The starting design is an 80-residue minibinder that lays its third and fourth helices against TusB, a subunit of a bacterial sulfurtransferase complex.

Target sequence: MLHLILNSPFQSQALAQALSYLQPEDELVLMQDAVIAASAPQWSEQLADIPLYVMQEDLQARGLHHRVGNVLDMAGLVALIAQKGSPRTWGG

Starting design: MSARSRYLEEVARRIVSIVKSSSPEEARRRFREYRREIPREPSFFGELLVLLYQEGRRELSPAQREVLEELMAELIRAGQ

The two are predicted to dock like this:
Amino acid sequence: MLHLILNSPFQSQALAQALSYLQPEDELVLMQDAVIAASAPQWSEQLADIPLYVMQEDLQARGLHHRVGNVLDMAGLVALIAQKGSPRTWGG
Amino acid sequence: MSARSRYLEEVARRIVSIVKSSSPEEARRRFREYRREIPREPSFFGELLVLLYQEGRRELSPAQREVLEELMAELIRAGQ
Repeated sequence: MLHLILNSPFQSQALAQALSYLQPEDELVLMQDAVIAASAPQWSEQLADIPLYVMQEDLQARGLHHRVGNVLDMAGLVALIAQKGSPRTWGG
Repeated sequence: MSARSRYLEEVARRIVSIVKSSSPEEARRRFREYRREIPREPSFFGELLVLLYQEGRRELSPAQREVLEELMAELIRAGQ
């Protein structure tokens, strides 16, 4: 399953909750304010061993550079959804 | 083509048509109104997003695709 995370882990439990449900074949996409988790050292260290993606548009809009994860654009997100099926959204 | 797939293609075409024929503000209003007519079915969600992206690439200008992506983000937020 693909998990879409929308909120900063500094302002919401969305990421922490999604991580507690994560199965071995699951993947994470950090979107909107959640992209800060790929940049902030304390969260980047916790995420280092997790297969995750970070939306390019959201990084650019916030002036952030990711430390972990694979950068993804909308075309890549659509491709993942086609492969993994309907995602689950956390936050909003 | 299955009845479900045909239905979702029509939904995608309708949303893209709304974006194509409307200002951004009007597209958001019309989309939210039309969305009430779409069944809330989690299994439709992924296929609908794929179809929207594909139809938008065929029919919309770059500026219009930005509006469509905002509407897709609204669908993503609602998909919890």

Every structure and outcome here is predicted, and none comes from measurement.

On binder helix 3, Pro42 and Gly46 form backbone hydrogen bonds with target Ser86, while Phe45, Val50 and Tyr53 cover target Met74, Ala75, Val78, Ala82 and Pro87. From helix 4, Glu69 rests on target Met74 near the like-charged Glu57, and the binder's Ile76 and Arg77 reach target Leu4 and Leu6. All changes are made in the binder.

What does S5A+Q80R do to the starting design? Ser5, in helix 1, has no steady target contact, while Gln80, at the binder's end, touches target Thr89 and hydrogen-bonds to the backbone of Gly91.

Prediction: The pair is expected to reduce affinity greatly, and no reliable binding pose emerges. Losing the glutamine's hydrogen bond may matter, but the two changes are not separated. The starting design remains the running best.

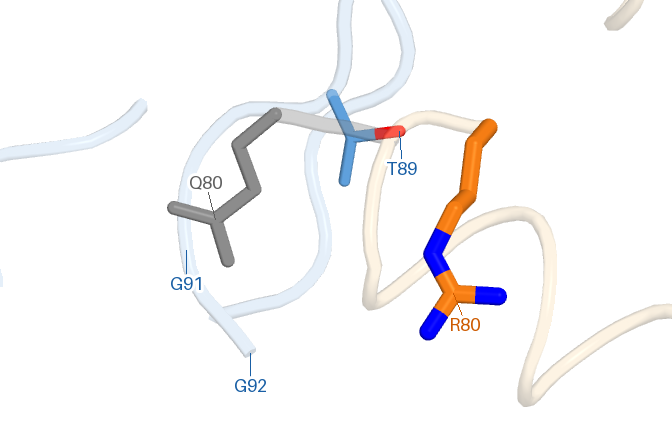
Q80R is overlaid on the earlier pose near target Thr89, Gly91 and Gly92, with the old side chain gray, the new one orange and target residues blue. Only one of the repeated predictions is pictured each time, with dashes for its possible hydrogen bonds; the description keeps to bonds found in a majority of the models.

How does S43R+G46P fare? Both positions lie in helix 3, where Ser43 grazes target Ser86 and Gly46 makes a backbone hydrogen bond with it.

Prediction: Predicted affinity rises sharply, and both changes enter the running best. Arg43 has no lasting contact, but Pro46 sits against target Ile81 and Gly85. The binder shifts, bringing its Ile76 onto target Met74, Leu77 and Ile81, while its Val50 leaves target Val78 and Ala82 and its Tyr53 leaves target Met74. Proline's rigid, nonpolar ring plausibly favors this seating, although Arg43 may contribute.

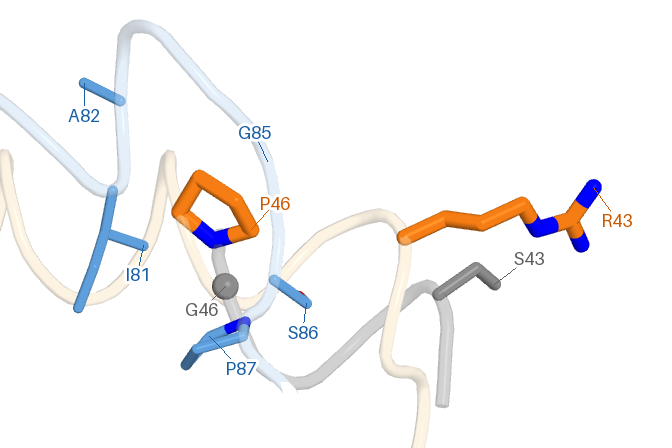
G46P and S43R are shown with target Ile81, Gly85 and Ser86.

What follows from P42Y+M72A? Pro42 has a backbone hydrogen bond with target Ser86, and Met72, in helix 4, leans on target Met74.

Prediction: Predicted affinity falls far below that of the running best, with no dependable pose. Tyrosine removes proline's backbone constraint and alanine offers less nonpolar surface than methionine, so either could be responsible.

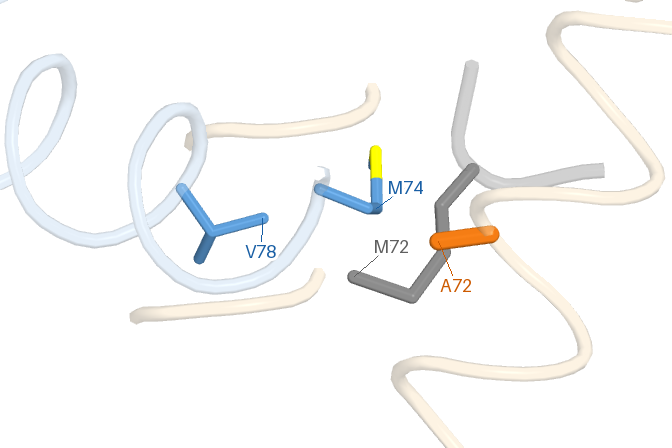
M72A is shown beside target Met74 and Val78.

What is the effect of P46K, where the binder's proline lies against target Ile81 and Gly85?

Prediction: This change is expected to reduce affinity greatly. The binder cannot be placed with confidence, but a long, charged lysine is probably a poor substitute for a compact ring beside a nonpolar isoleucine.

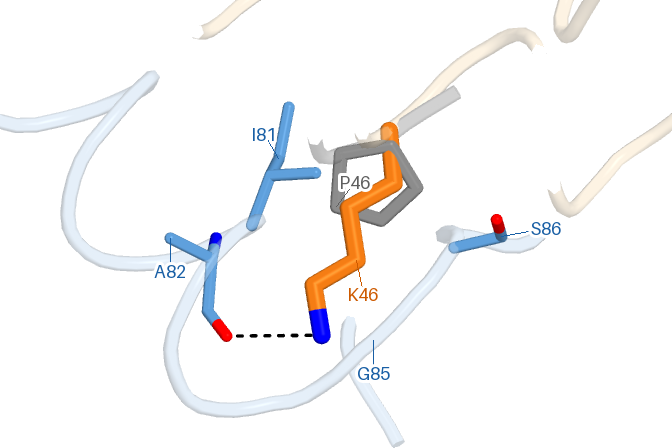
P46K is shown with target Ile81 and Gly85.

How does L49M+A73W compare with the running best? Leu49, in helix 3, contacts target Val78 and Ile81, and Ala73, in helix 4, just reaches target Met74.

Prediction: Predicted affinity falls steeply. Trp73 spreads over target Met31, Met55, Met74 and Leu77, while Met49 only brushes target Val78. Helix 3 gains contacts elsewhere, but binder Ile76 loses target Leu77 and Ile81, and binder Arg77 loses target Met31. The bulky tryptophan may win its contacts at its neighbors' expense, though Met49 could share the blame.

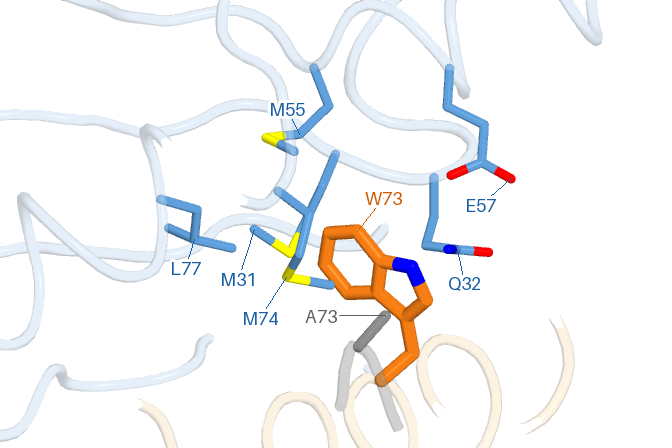
A73W is shown among target Met31, Met55, Met74 and Leu77.

What happens with L49F+R77K? Leu49 touches target Val78 and Ile81. Binder Arg77 lies along target Leu6, Met31 and Gln32, with a backbone hydrogen bond to Thr89.

Prediction: Together they are expected to reduce affinity substantially. Phe49 reaches target Met74, Leu77, Val78 and Ile81, but Lys77 only skims the target. Binder Ile76 loses target Met74, Leu77 and Ile81, and binder Glu69 nears the negative charge of target Glu57. Phenylalanine may take over the patch Ile76 occupied, and lysine may lack the reach of arginine despite sharing its charge.

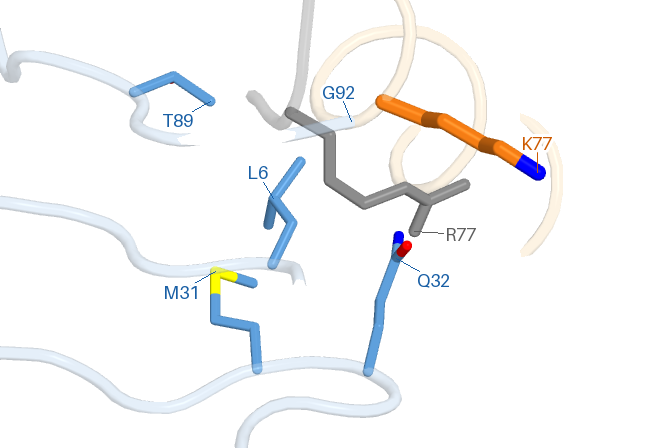
R77K is shown with target Leu6, Met31, Gln32 and Thr89.

What does I76M do, given that Ile76 in helix 4 nestles against target Met74, Leu77 and Ile81?

Prediction: Predicted affinity falls sharply, and the pose is uncertain. Methionine is also nonpolar, which suggests that this patch favors isoleucine's branched, less flexible shape as well as its hydrophobicity.

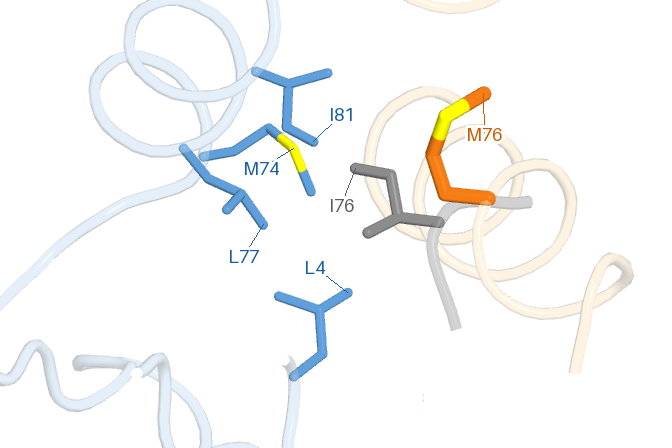
I76M is overlaid on the earlier pose near target Met74, Leu77 and Ile81.

How does P42Y+P46G fare? Pro42 makes its backbone hydrogen bond with target Ser86, and Pro46 meets target Ile81 and Gly85.

Prediction: The pair is expected to reduce affinity greatly, and no convincing pose is found. Removing both prolines may loosen this part of helix 3, and glycine has no side chain to offer target Ile81.

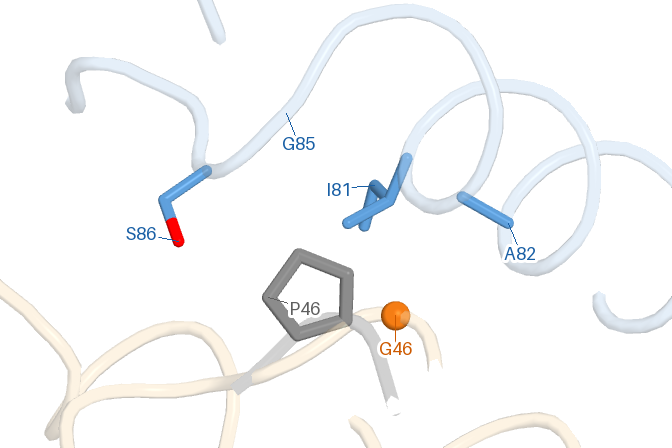
P46G is overlaid on the earlier pose beside target Ile81 and Gly85.

What comes of P46L, which replaces the ring touching target Ile81 and Gly85?

Prediction: Predicted affinity falls a long way, leaving no trustworthy pose. Since leucine fares poorly just as lysine does, the position seems to depend on proline's shape or backbone restraint more than on nonpolar character alone.

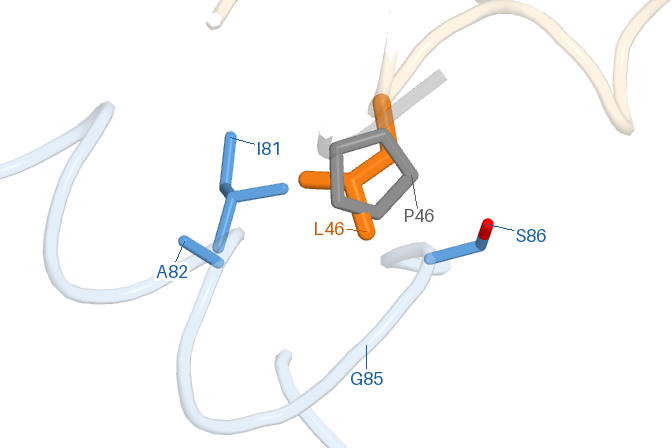
P46L is shown with target Ile81, Ala82 and Gly85.

What is the effect of L49I, where the binder's leucine rests on target Val78 and Ile81?

Prediction: The change is expected to enhance affinity, and it joins S43R+G46P in the running best. Ile49 keeps only target Val78, but binder Phe45 gains target Ile81, and binder Tyr53 gains target Met74 and Val78. Moving the side chain's branch closer to the backbone, with no added bulk, may let these aromatic neighbors settle onto the target.

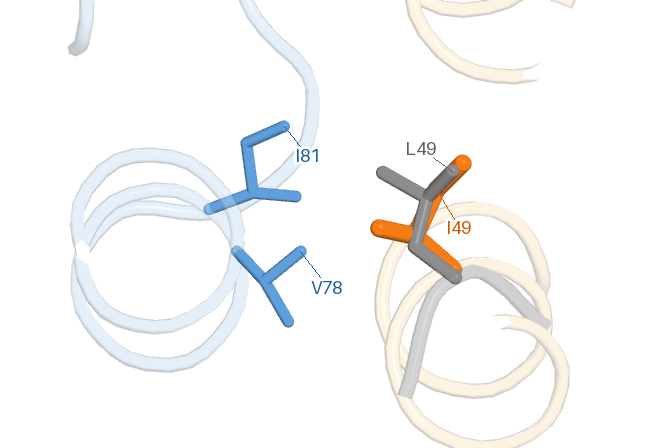
L49I is shown beside target Val78 and Ile81.

What follows from F45V+I49A? In helix 3, Phe45 covers target Ile81 and Pro87, and Ile49 contacts target Val78.

Prediction: Against the new running best, predicted affinity falls steeply. Val45 hardly reaches either former partner, Ala49 still touches target Val78, and binder Ile76 loses target Met74. The two smaller side chains probably bury too little nonpolar surface.

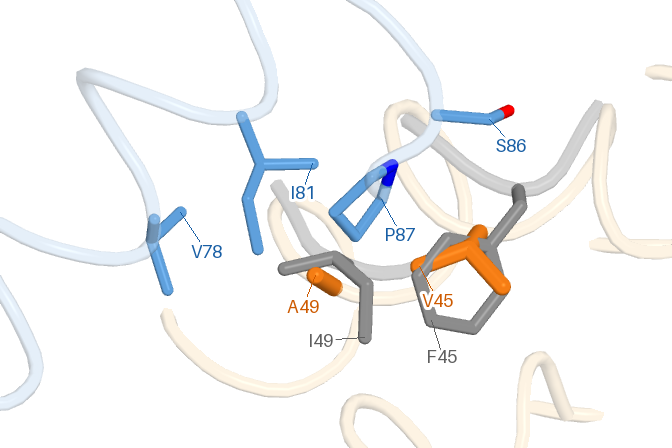
F45V and I49A are shown with target Val78, Ile81 and Pro87.

What happens with P42E+E69V? Pro42 has the backbone hydrogen bond with target Ser86, and Glu69, in helix 4, lies against target Met74.

Prediction: These changes are expected to reduce affinity greatly. Without a reliable pose the cause is unclear, and it could lie in either helix.

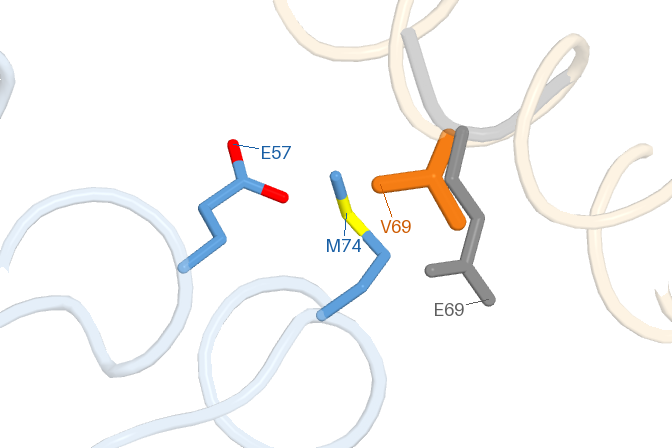
E69V is overlaid on the earlier pose near target Glu57 and Met74.

How does E69Q fare, exchanging the glutamate that touches target Met74 for a neutral amide of similar size?

Prediction: Predicted affinity falls sharply, and the binder finds no settled placement. The shape changes little, so the negative charge seems to matter, though the contact with target Met74 does not explain why.

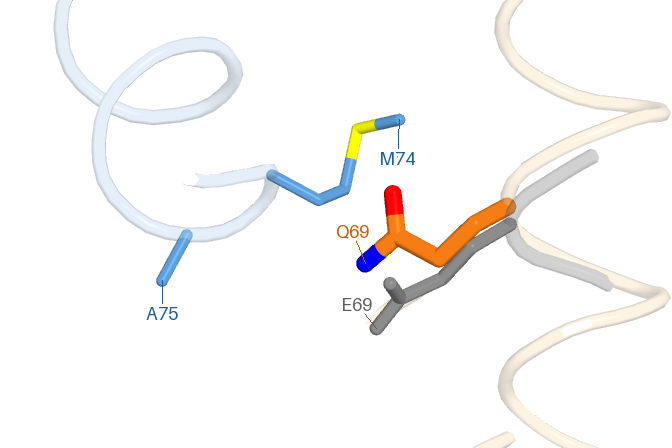
E69Q is overlaid on the earlier pose beside target Met74 and Ala75.

What does F45I+I49W do? Phe45 sits on target Ile81 and Pro87, and Ile49 on target Val78.

Prediction: The combination is expected to reduce affinity by a wide margin, with no dependable pose. Tryptophan may crowd the interface while isoleucine covers less than the phenyl ring, but their effects cannot be told apart.

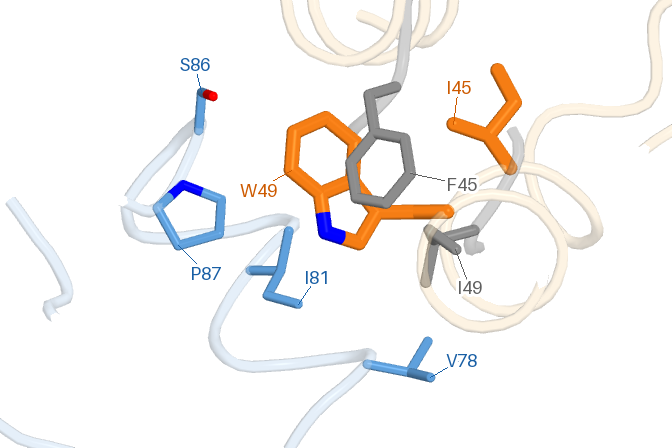
I49W and F45I are shown with target Val78, Ile81 and Pro87.

What comes of P42N, at the proline that shares a backbone hydrogen bond with target Ser86?

Prediction: Predicted affinity falls steeply. The binder shifts, and Asn42 keeps no stable contact with the target. Although asparagine can form hydrogen bonds of its own, proline probably holds the backbone in a shape suited to this one.

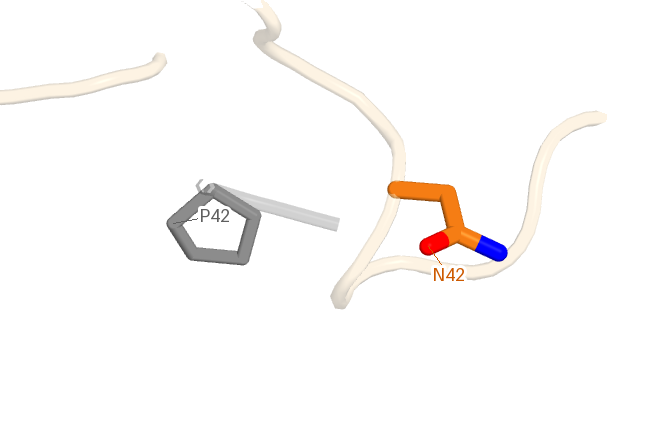
P42N is shown with the old binder laid onto the new pose and no target residue near enough to draw.

What is the effect of E69L, where the binder's glutamate leans on target Met74?

Prediction: Leucine is expected to reduce affinity greatly, and the pose is unresolved. A nonpolar side chain might seem a natural partner for methionine, yet the result agrees with E69Q in suggesting a role for the carboxylate.

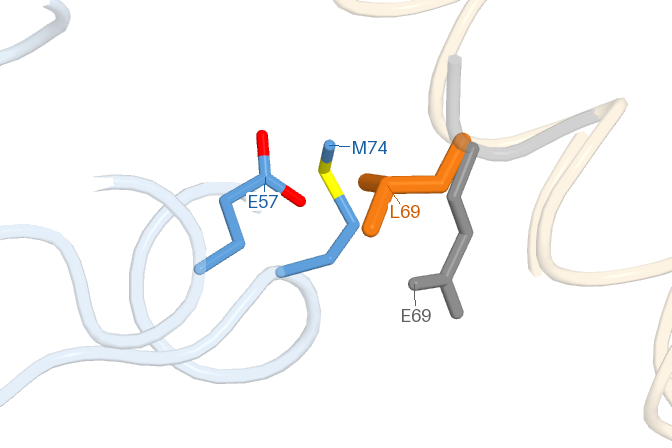
E69L is overlaid on the earlier pose near target Glu57 and Met74.

How does I76V compare with the running best, in which Ile76 contacts target Met74, Leu77 and Ile81?

Prediction: Predicted affinity falls sharply. Val76 retains target Leu77 and Ile81 but loses Met74. Valine is branched like isoleucine but one carbon smaller, apparently too short to span the patch.

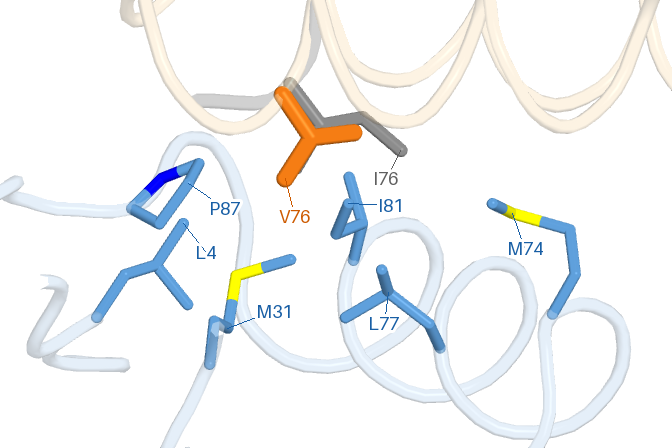
I76V is shown among target Met74, Leu77 and Ile81.

What does P42Y+P46G do now that the binder carries Ile49? Pro42 still bonds with target Ser86, and Pro46 still touches target Ile81 and Gly85.

Prediction: Once again the pair is expected to reduce affinity greatly, with no reliable pose. The packing gained with Ile49 seems unable to make up for losing both prolines.

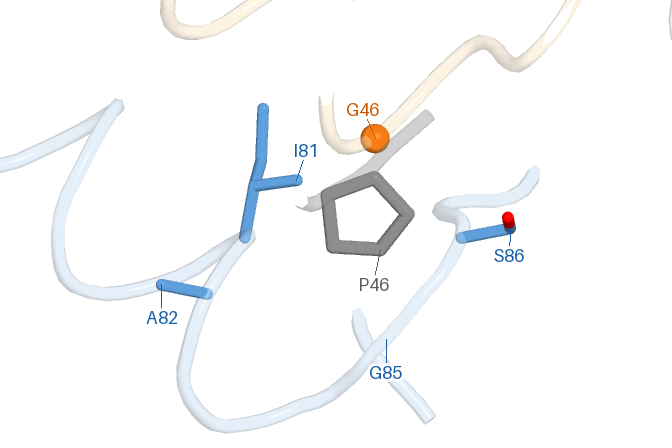
P46G is shown with target Ile81, Gly85 and Ser86.

What follows from F45L+I76R? Phe45 lies over target Ile81 and Pro87, and Ile76 over target Met74, Leu77 and Ile81.

Prediction: Predicted affinity falls steeply, and no clear pose emerges. Placing a charged arginine on a nonpolar patch is likely costly, and losing the aromatic ring may add to the cost.

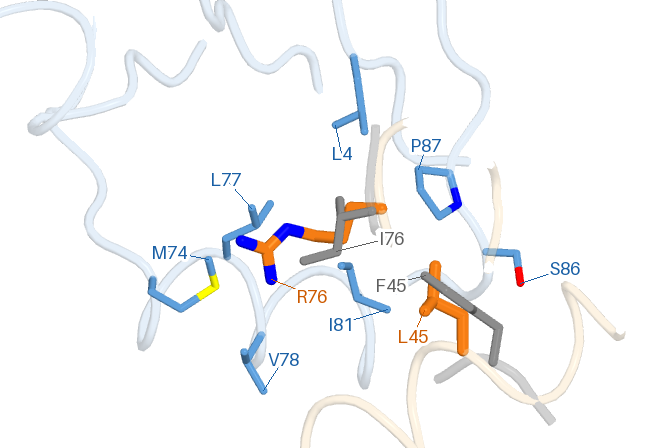
I76R and F45L are overlaid on the earlier pose near target Met74, Leu77, Ile81 and Pro87.

The best design overall carries S43R+G46P+L49I. Its predicted affinity is far above that of the starting design, and its interface is modelled with confidence.

Final design: MSARSRYLEEVARRIVSIVKSSSPEEARRRFREYRREIPREPRFFPELIVLLYQEGRRELSPAQREVLEELMAELIRAGQ

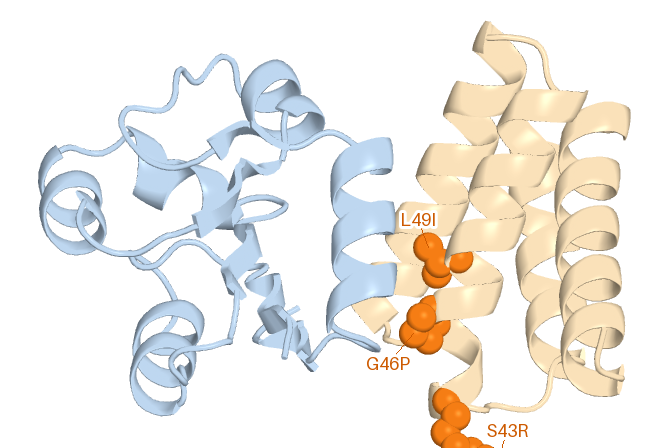
The whole final complex shows the target in pale blue and the binder in pale orange, with the side chains from S43R, G46P and L49I as orange spheres.

The predictions favor a binder that covers the target's nonpolar surface at Met74, Leu77, Val78 and Ile81, flanked by backbone hydrogen bonds with target Ser86 and Thr89. On binder helix 3, they favor rigid prolines at 42 and 46, the first bonding with target Ser86 and the second fitting against target Ile81 and Gly85. Isoleucine is preferred at 49, touching target Val78 between the binder's aromatic Phe45 and Tyr53.

On binder helix 4, the predictions favor isoleucine at 76 to span target Met74, Leu77 and Ile81, and negatively charged glutamate at 69. The best design also keeps Met72 against target Met74 and Arg77 along target Leu6, Met31 and Gln32, although the evidence for these two binder residues, as for Phe45, comes only from paired changes. The predictions argue against replacing either proline, neutralizing position 69, or making position 76 shorter, more flexible or charged. Paired changes also caution against large aromatics at 49 or 73, whose added contacts can come with the loss of those made by Ile76.